The target was a FeoA-like domain-containing protein from Bacillota, annotated as part of a ferrous iron transporter; the sequence used may be a single domain of it. The binder was a nanobody, and both chains are numbered sequentially, without an antibody numbering scheme.

Target sequence: MSLSEIQIGQEATVRKIDLNLQTMHRLRALGMLEGTKVKVIQKKKNGTLVINLRGTRFALGKQISQNIEVSV

Starting nanobody: QVQLVETGGGLVQAGGSLRLSCVASGGTFSVYPDGWFRQAPGKERDFVAGIFWDDGTTYYQDSVKGRFTISRDNAKNTVYLQMNSLKPEDTAVYYCKAKQRTNSPDIPYNIVWGRGTLVTVSS

This is the structural model for those sequences.
């Protein structure tokens, strides 16, 4: 499943990041690797997710979150 | 246009079984059915079962582990959900989910949803 499909308040484990090289490197530099746990804090009307990653919050666009594969 | 069509829903007594099928058809891009979600009345759509397309690993929501089995038939571009030992709490509309390949190198996949199939489990 993708990160975009996770309910608010749920935690998921990152399995694969299927994005362009620049975006993938940015996410990895923020600590998003295979096996990293992330929690969805908020979902905005335009599909933007606010996630918690290792205690830090940041926003992901819908198209980015749809290309991050996770498991629950 | 890509369409996902779920079949196999219906009314069943508690303890019974159903097998859902999801077939992807249409469109000019590759479509990879890879999961099942459900939505009970008044609730958000919730994950049920998934299969990673790359290695075939399956994973399940805890409440369905040991009762539900996801599988796929790559030749038919179809995913199945075998639902055993059904409970009234499993009553929901079940949705198939797929990844669809885009022509964008930056955003390689979109998410596609089926129309859903109703499963009703009576006590």
């Amino acid at each position: 499943m993708s990160l975009s499909e996770i309910q608010i308040g749920q935690e998921a484990t990152v399995r694969k990041i299927d994005l362009n090289l620049q975006t993938m490197h940015r996410l990895r530099a923020l600590g998003m690797l295979e096996g990293t746990k992330v929690k969805v804090i908020q979902k905005k009307k335009n599909g933007t997710l606010v996630i918690n990653l290792r205690g830090t919050r940041f926003a992901l666009g819908k198209q980015i979150s749809q290309n991050i594969e996770v498991s629950v | 246009q890509v369409q996902l069509v779920e079949t196999g829903g219906g009314l069943v007594q508690a303890g019974g079984s159903l097998r859902l099928s999801c077939v992807a058809s249409g469109g000019t891009f590759s479509v990879y059915p890879d999961g099942w979600f459900r939505q009970a009345p008044g609730k958000e759509r919730d994950f049920v079962a998934g299969i990673f397309w790359d290695d075939g690993t399956t994973y399940y929501q805890d409440s369905v582990k040991g009762r539900f089995t996801i599988s796929r038939d790559n030749a038919k571009n179809t995913v199945y959900l075998q639902m055993n030992s059904l409970k009234p709490e499993d009553t929901a509309v079940y949705y198939c989910k797929a990844k669809q390949r885009t022509n964008s190198p930056d955003i390689p996949y979109n998410i596609v949803w089926g129309r859903g199939t109703l499963v009703t489990v009576s006590s």

The site covered the target's N-terminal stretch from Met1 to Gln7, a strand and loop from Arg15 to Asn20, and the C-terminal helix and strand from Gln63 to Val72. The nanobody met it with CDR2, CDR3 and several framework residues. Every structure and outcome described here was computed, and none was measured in a lab. The starting nanobody served as the first working design.

The first step changed phenylalanine 52 to leucine in CDR2 and isoleucine 107 to proline in CDR3. Phe52 had rested on the target's Arg15 and Ser71, and Ile107 on its Gln63. Introduced into the working design, the pair produced a large predicted loss in binding and was dropped. The variant had no reliable pose. Losing the flat ring or constraining the CDR3 backbone could each have been responsible.

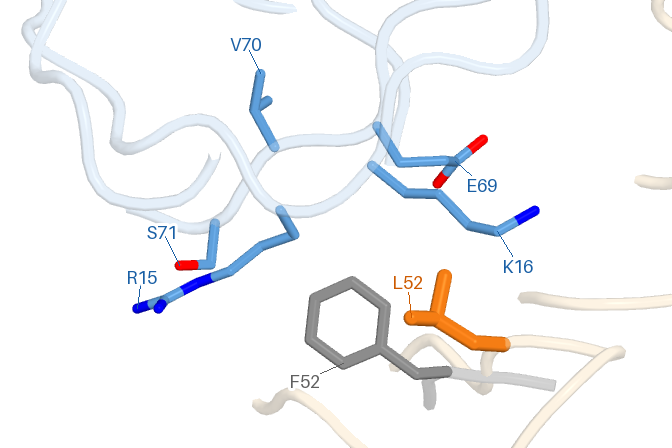
Phenylalanine 52 to leucine near target Arg15, Glu69 and Ser71, with the old side chain in gray, the new one in orange and target residues in blue. In every panel, a dashed line is a polar contact in that particular model; the description keeps to bonds found in a majority of the models.

Next came aspartate 54 to glutamate and tyrosine 59 to glycine, both in CDR2. Asp54 had formed a salt bridge with target Lys16, while Tyr59 lay against Met1 and Ser71 and hydrogen-bonded to the Met1 backbone. The variant was predicted to bind less avidly than the working design, and its placement was uncertain. Glutamate kept the charge whereas glycine removed a whole side chain, making glycine the likelier, though unproven, cause.

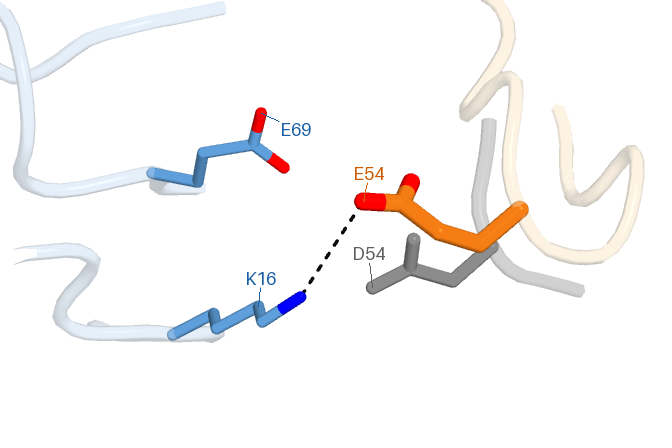
Aspartate 54 to glutamate, with target Lys16 and Glu69.

Phenylalanine 52 to histidine was then combined with tyrosine 109 to glutamate. Phe52 had covered target Arg15 and Ser71; Tyr109, in CDR3, had packed against Asp18 and made a backbone hydrogen bond to Asn67. With both in place, the nanobody was expected to bind far more loosely. No dependable pose emerged. A carboxylate beside Asp18 may have been repelled, although the smaller, more polar ring at 52 could also have contributed.

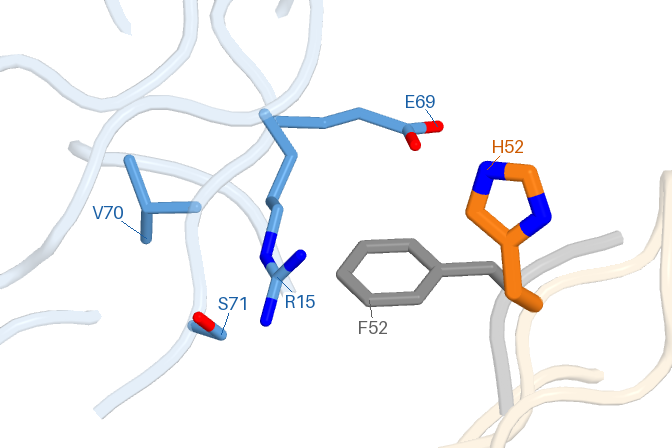
Phenylalanine 52 to histidine, overlaid on the earlier design's pose, with target Arg15, Glu69, Val70 and Ser71.

The following step paired tyrosine 59 to arginine with tyrosine 109 to aspartate, replacing the rings that lay on target Met1 and Ser71 and on Asp18, respectively. Together they produced a large loss in computed binding. The complex could not be modelled with confidence. Once more an acid had been put near Asp18, but the simultaneous loss of Tyr59 prevented assigning blame.

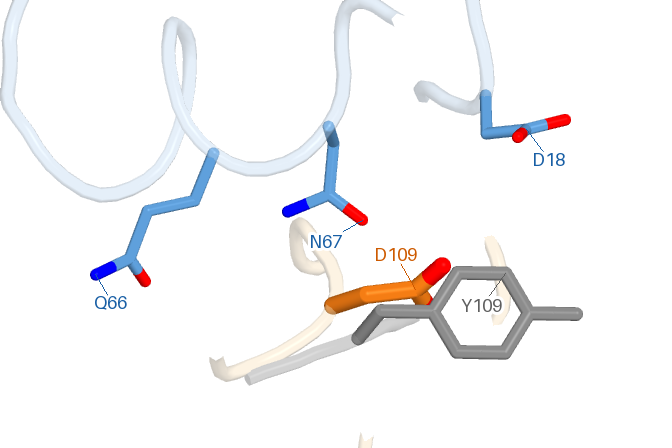
Tyrosine 109 to aspartate, overlaid on the earlier design's pose, with target Asp18, Gln66 and Asn67.

Two CDR3 neighbours were changed together, proline 108 to asparagine and tyrosine 109 to histidine. Both had contacted target Asp18 and Asn67. The variant was predicted to bind less avidly than the working design. Its pose was unresolved, perhaps because the loop had lost both proline's rigidity and some of tyrosine's packing surface.

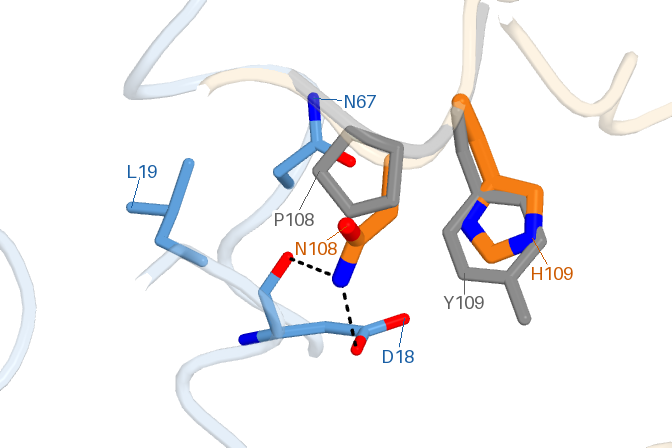
Proline 108 to asparagine and tyrosine 109 to histidine, with target Asp18, Leu19 and Asn67.

Proline 108 to tyrosine was tried alone, at the position nestled against target Asp18 and Asn67. With this substitution, the modelled nanobody bound more loosely and had no trustworthy pose. Since neither asparagine nor tyrosine had stood in for it, proline's compact ring probably helped shape the loop to this surface.

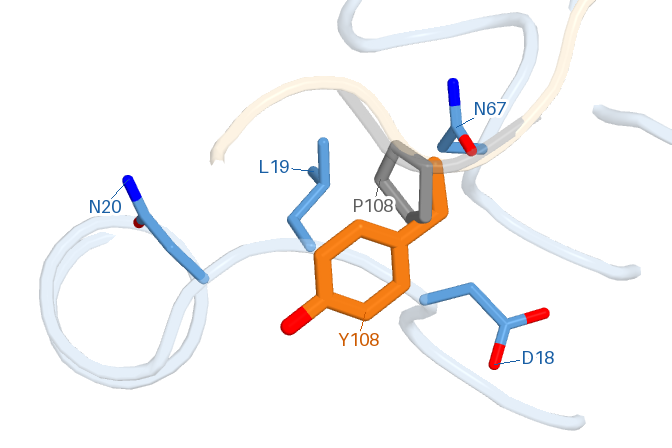
Proline 108 to tyrosine, with target Asp18, Leu19, Asn20 and Asn67.

Asparagine 110 to glutamate altered a CDR3 residue that only grazed target Gln66. The substitution produced no net change in predicted binding and was not kept. Glutamate brushed Gln66 just as lightly, suggesting that this side chain contributed little to the interface.

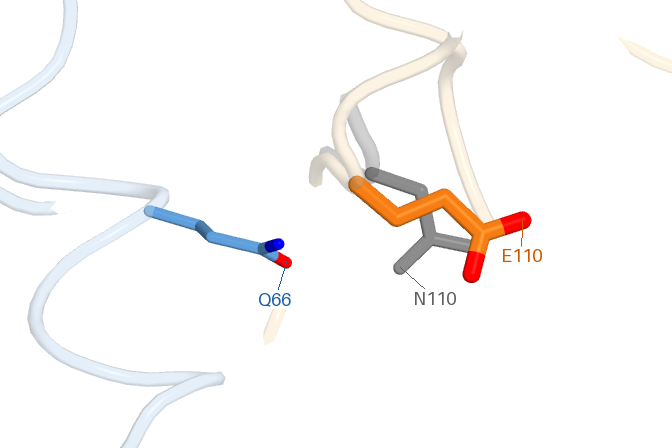
Asparagine 110 to glutamate, with target Gln66.

Tyrosine 59 to phenylalanine removed just the hydroxyl from the residue that packed on target Met1 and Ser71 and hydrogen-bonded to the Met1 backbone. The variant was predicted to bind less avidly than the working design. It could not be placed reliably even with the ring retained, which pointed to the hydroxyl's hydrogen bond as an anchor.

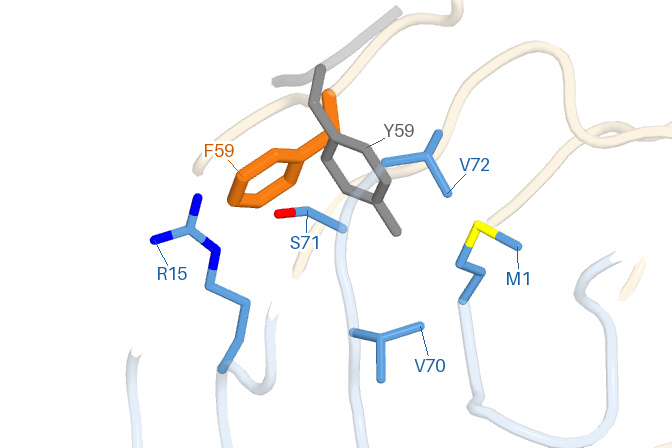
Tyrosine 59 to phenylalanine, with target Met1, Arg15, Ser71 and Val72.

Tyrosine 59 to leucine put a branched aliphatic side chain at the same contact with target Met1 and Ser71. The resulting nanobody was expected to bind far more loosely, again without a settled pose. Leucine lacked both the hydroxyl and the flat ring. Its shape may also have fitted badly, since the earlier glycine variant lacked both as well and had lost less.

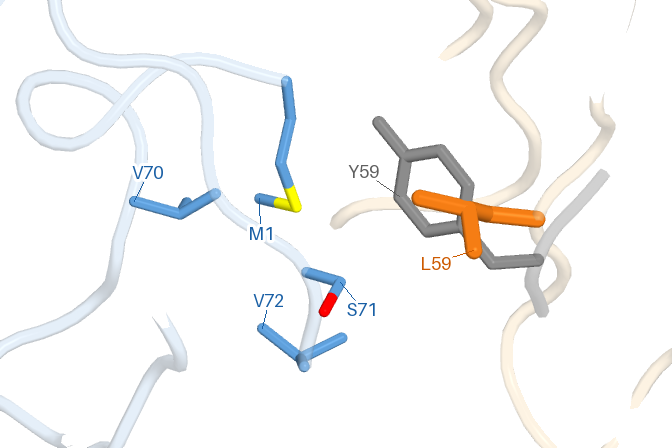
Tyrosine 59 to leucine, with target Met1, Val70, Ser71 and Val72.

Aspartate 54 to tyrosine replaced the salt-bridge partner of target Lys16. Introduced into the working design, it left predicted binding about the same and was not carried forward. Tyr54 packed against Lys16 and Asp18 and hydrogen-bonded to Asp18. The nanobody's Lys99 gained a salt bridge to Asp18 and packing on Glu69, while its Trp113 lost contact with Glu5. The new contacts apparently balanced those given up.

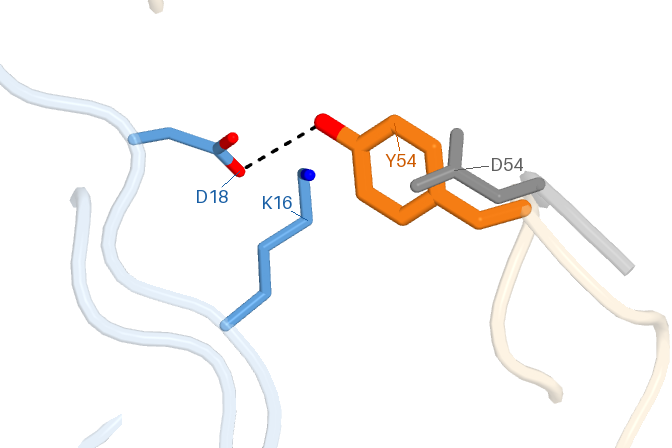
Aspartate 54 to tyrosine, with target Lys16 and Asp18.

Serine 30 to arginine changed a CDR1 residue with no persistent contact to the target. The variant was predicted to bind more avidly and became the working design. Arg30 made no lasting contact either, and a hydrogen bond from the nanobody's Asp106 to target Asn20 was lost, so the contacts did not explain the gain.

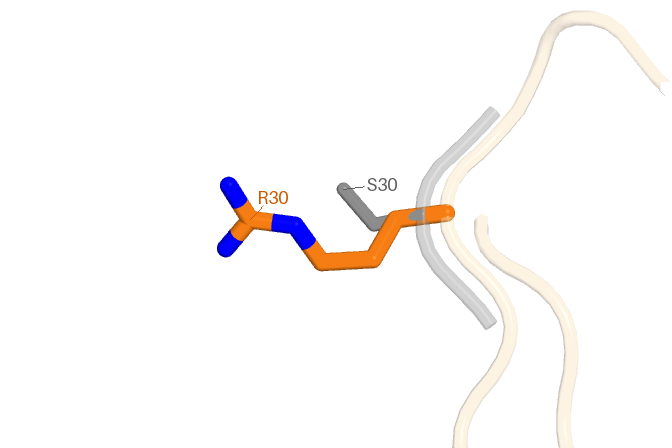
Serine 30 to arginine, with no target residue close enough to be drawn.

On that background, phenylalanine 52 to arginine was combined with aspartate 106 to glutamine in CDR3. Phe52 now lay across target Arg15, Glu69, Val70 and Ser71, and Asp106 packed on Asn20, with a hydrogen bond between their backbones. With the pair, the nanobody was predicted to bind far more loosely. No credible pose was found. A positive charge beside Arg15 was a plausible cause, though this step could not separate the substitutions.

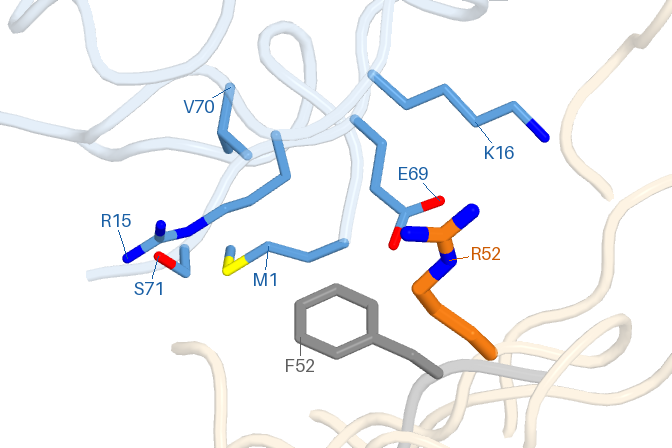
Phenylalanine 52 to arginine, with target Arg15, Glu69, Val70 and Ser71.

Aspartate 54 to tryptophan was then made with isoleucine 111 to arginine in CDR3. In the working design, Asp54 formed a salt bridge with target Arg15 but sat near the like-charged Glu69, and Ile111 touched Glu5 and Gln66. The pair produced a gain in predicted binding, and both were carried forward. Trp54 spread over Arg15, Lys16 and Glu69, while Arg111 packed on Met1, Ser2 and Gln66 and formed a salt bridge with Glu5. Elsewhere, the nanobody's Asp106 regained its hydrogen bond to Asn20, Trp113 left Glu5, and Asp34 came close to Glu69. Broader packing, relief of the repulsion at 54 and the new charge pair could all have helped; neither substitution was isolated.

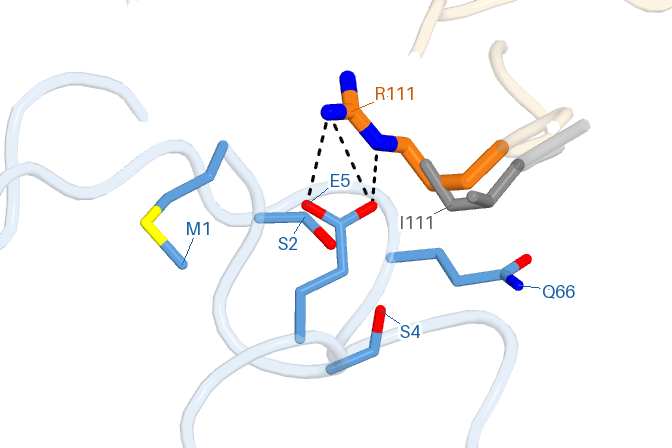
Isoleucine 111 to arginine, with target Met1, Ser2, Glu5 and Gln66.

Phenylalanine 52 to arginine was next made by itself, where the ring contacted target Arg15, Val70 and Ser71. The variant was predicted to bind much less avidly than the working design and lacked a reliable pose. This substitution alone was therefore enough for a large loss. Taken with the leucine and histidine variants, it suggested that the patch suited a broad, nonpolar ring.

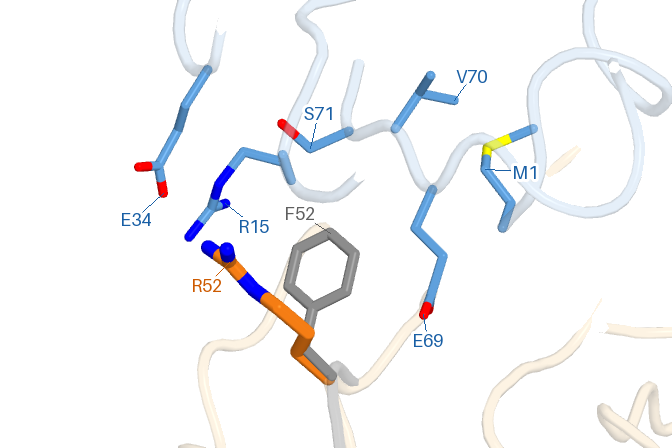
Phenylalanine 52 to arginine, overlaid on the earlier design's pose, with target Arg15, Glu69, Val70 and Ser71.

Lysine 97 to tyrosine, at the base of CDR3, replaced a residue that packed on target Glu5 and formed a salt bridge with it. With this substitution, the nanobody was predicted to bind more tightly, and the variant became the working design. Tyr97 lay against Met1 and Glu5 and hydrogen-bonded to Ser2, and the nanobody's Trp113 returned to Glu5. A closer fit around the target's N-terminus seemed to outweigh the lost charge pair.

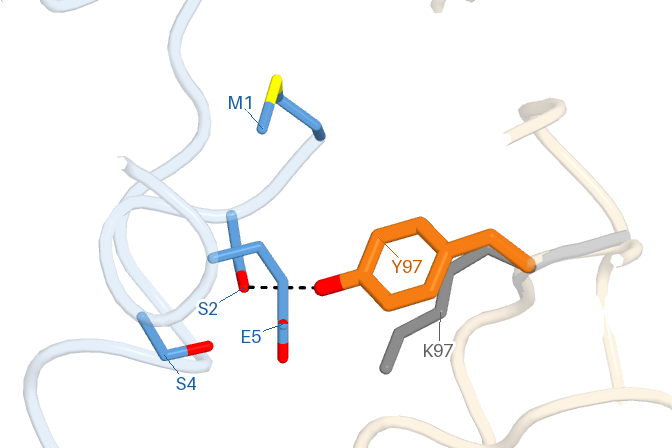
Lysine 97 to tyrosine, with target Met1, Ser2, Ser4 and Glu5.

Tryptophan 54 to isoleucine changed the residue covering target Arg15, Lys16 and Glu69. Introduced into the working design, it produced a predicted loss in binding and was dropped. Ile54 kept no stable contact with the target, and the nanobody's Arg111 lost a salt bridge it had by then formed with Glu69. Isoleucine was probably too short to span a surface that tyrosine and tryptophan had both reached.

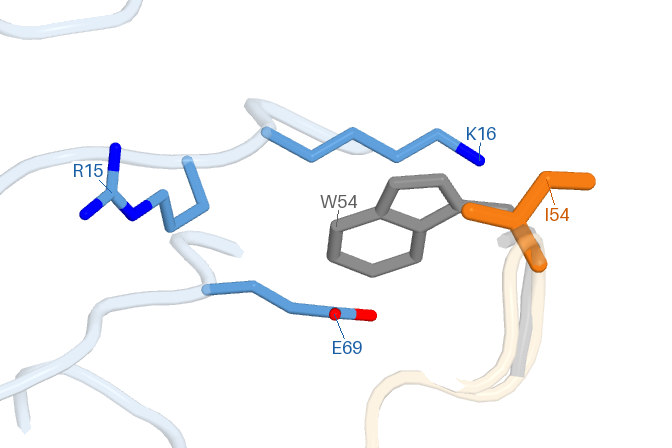
Tryptophan 54 to isoleucine, with target Arg15, Lys16 and Glu69.

The best design overall carried serine 30 to arginine, aspartate 54 to tryptophan, lysine 97 to tyrosine and isoleucine 111 to arginine. It was predicted to bind far better than the starting nanobody, with a confidently modelled interface.

Final nanobody: QVQLVETGGGLVQAGGSLRLSCVASGGTFRVYPDGWFRQAPGKERDFVAGIFWWDGTTYYQDSVKGRFTISRDNAKNTVYLQMNSLKPEDTAVYYCYAKQRTNSPDIPYNRVWGRGTLVTVSS

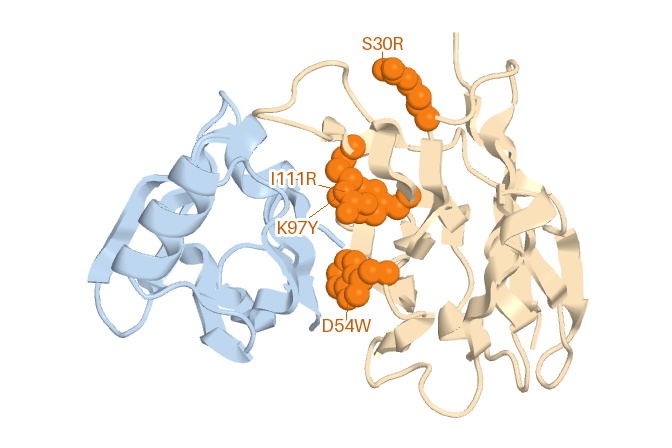
The whole final complex, with the target in pale blue, the nanobody in pale orange and the side chains that differ from the start as orange spheres.

For this target, the predictions favored aromatic side chains laid across a largely polar surface. Nanobody Phe52 and Trp54 covered the strands bearing target Arg15, Lys16, Glu69 and Ser71. Tyr59 and Tyr97 each offered a ring and a hydrogen bond near the target's N-terminus, supported by framework Phe37, Phe47 and Trp113, which were never varied. In CDR3, the predictions favored keeping Pro108 and Tyr109 against target Asp18 and Asn67, with Lys99 and Arg111 supplying positive charge toward Glu69. Arg30 was favored for no evident reason, and position 110 tolerated glutamate. The changes to avoid were arginine at 52, loss of the hydroxyl at 59, a bulky replacement for Pro108 and a short aliphatic residue at 54. Leucine or histidine at 52 and acids at 109 were also disfavored, though they were only tried alongside other substitutions.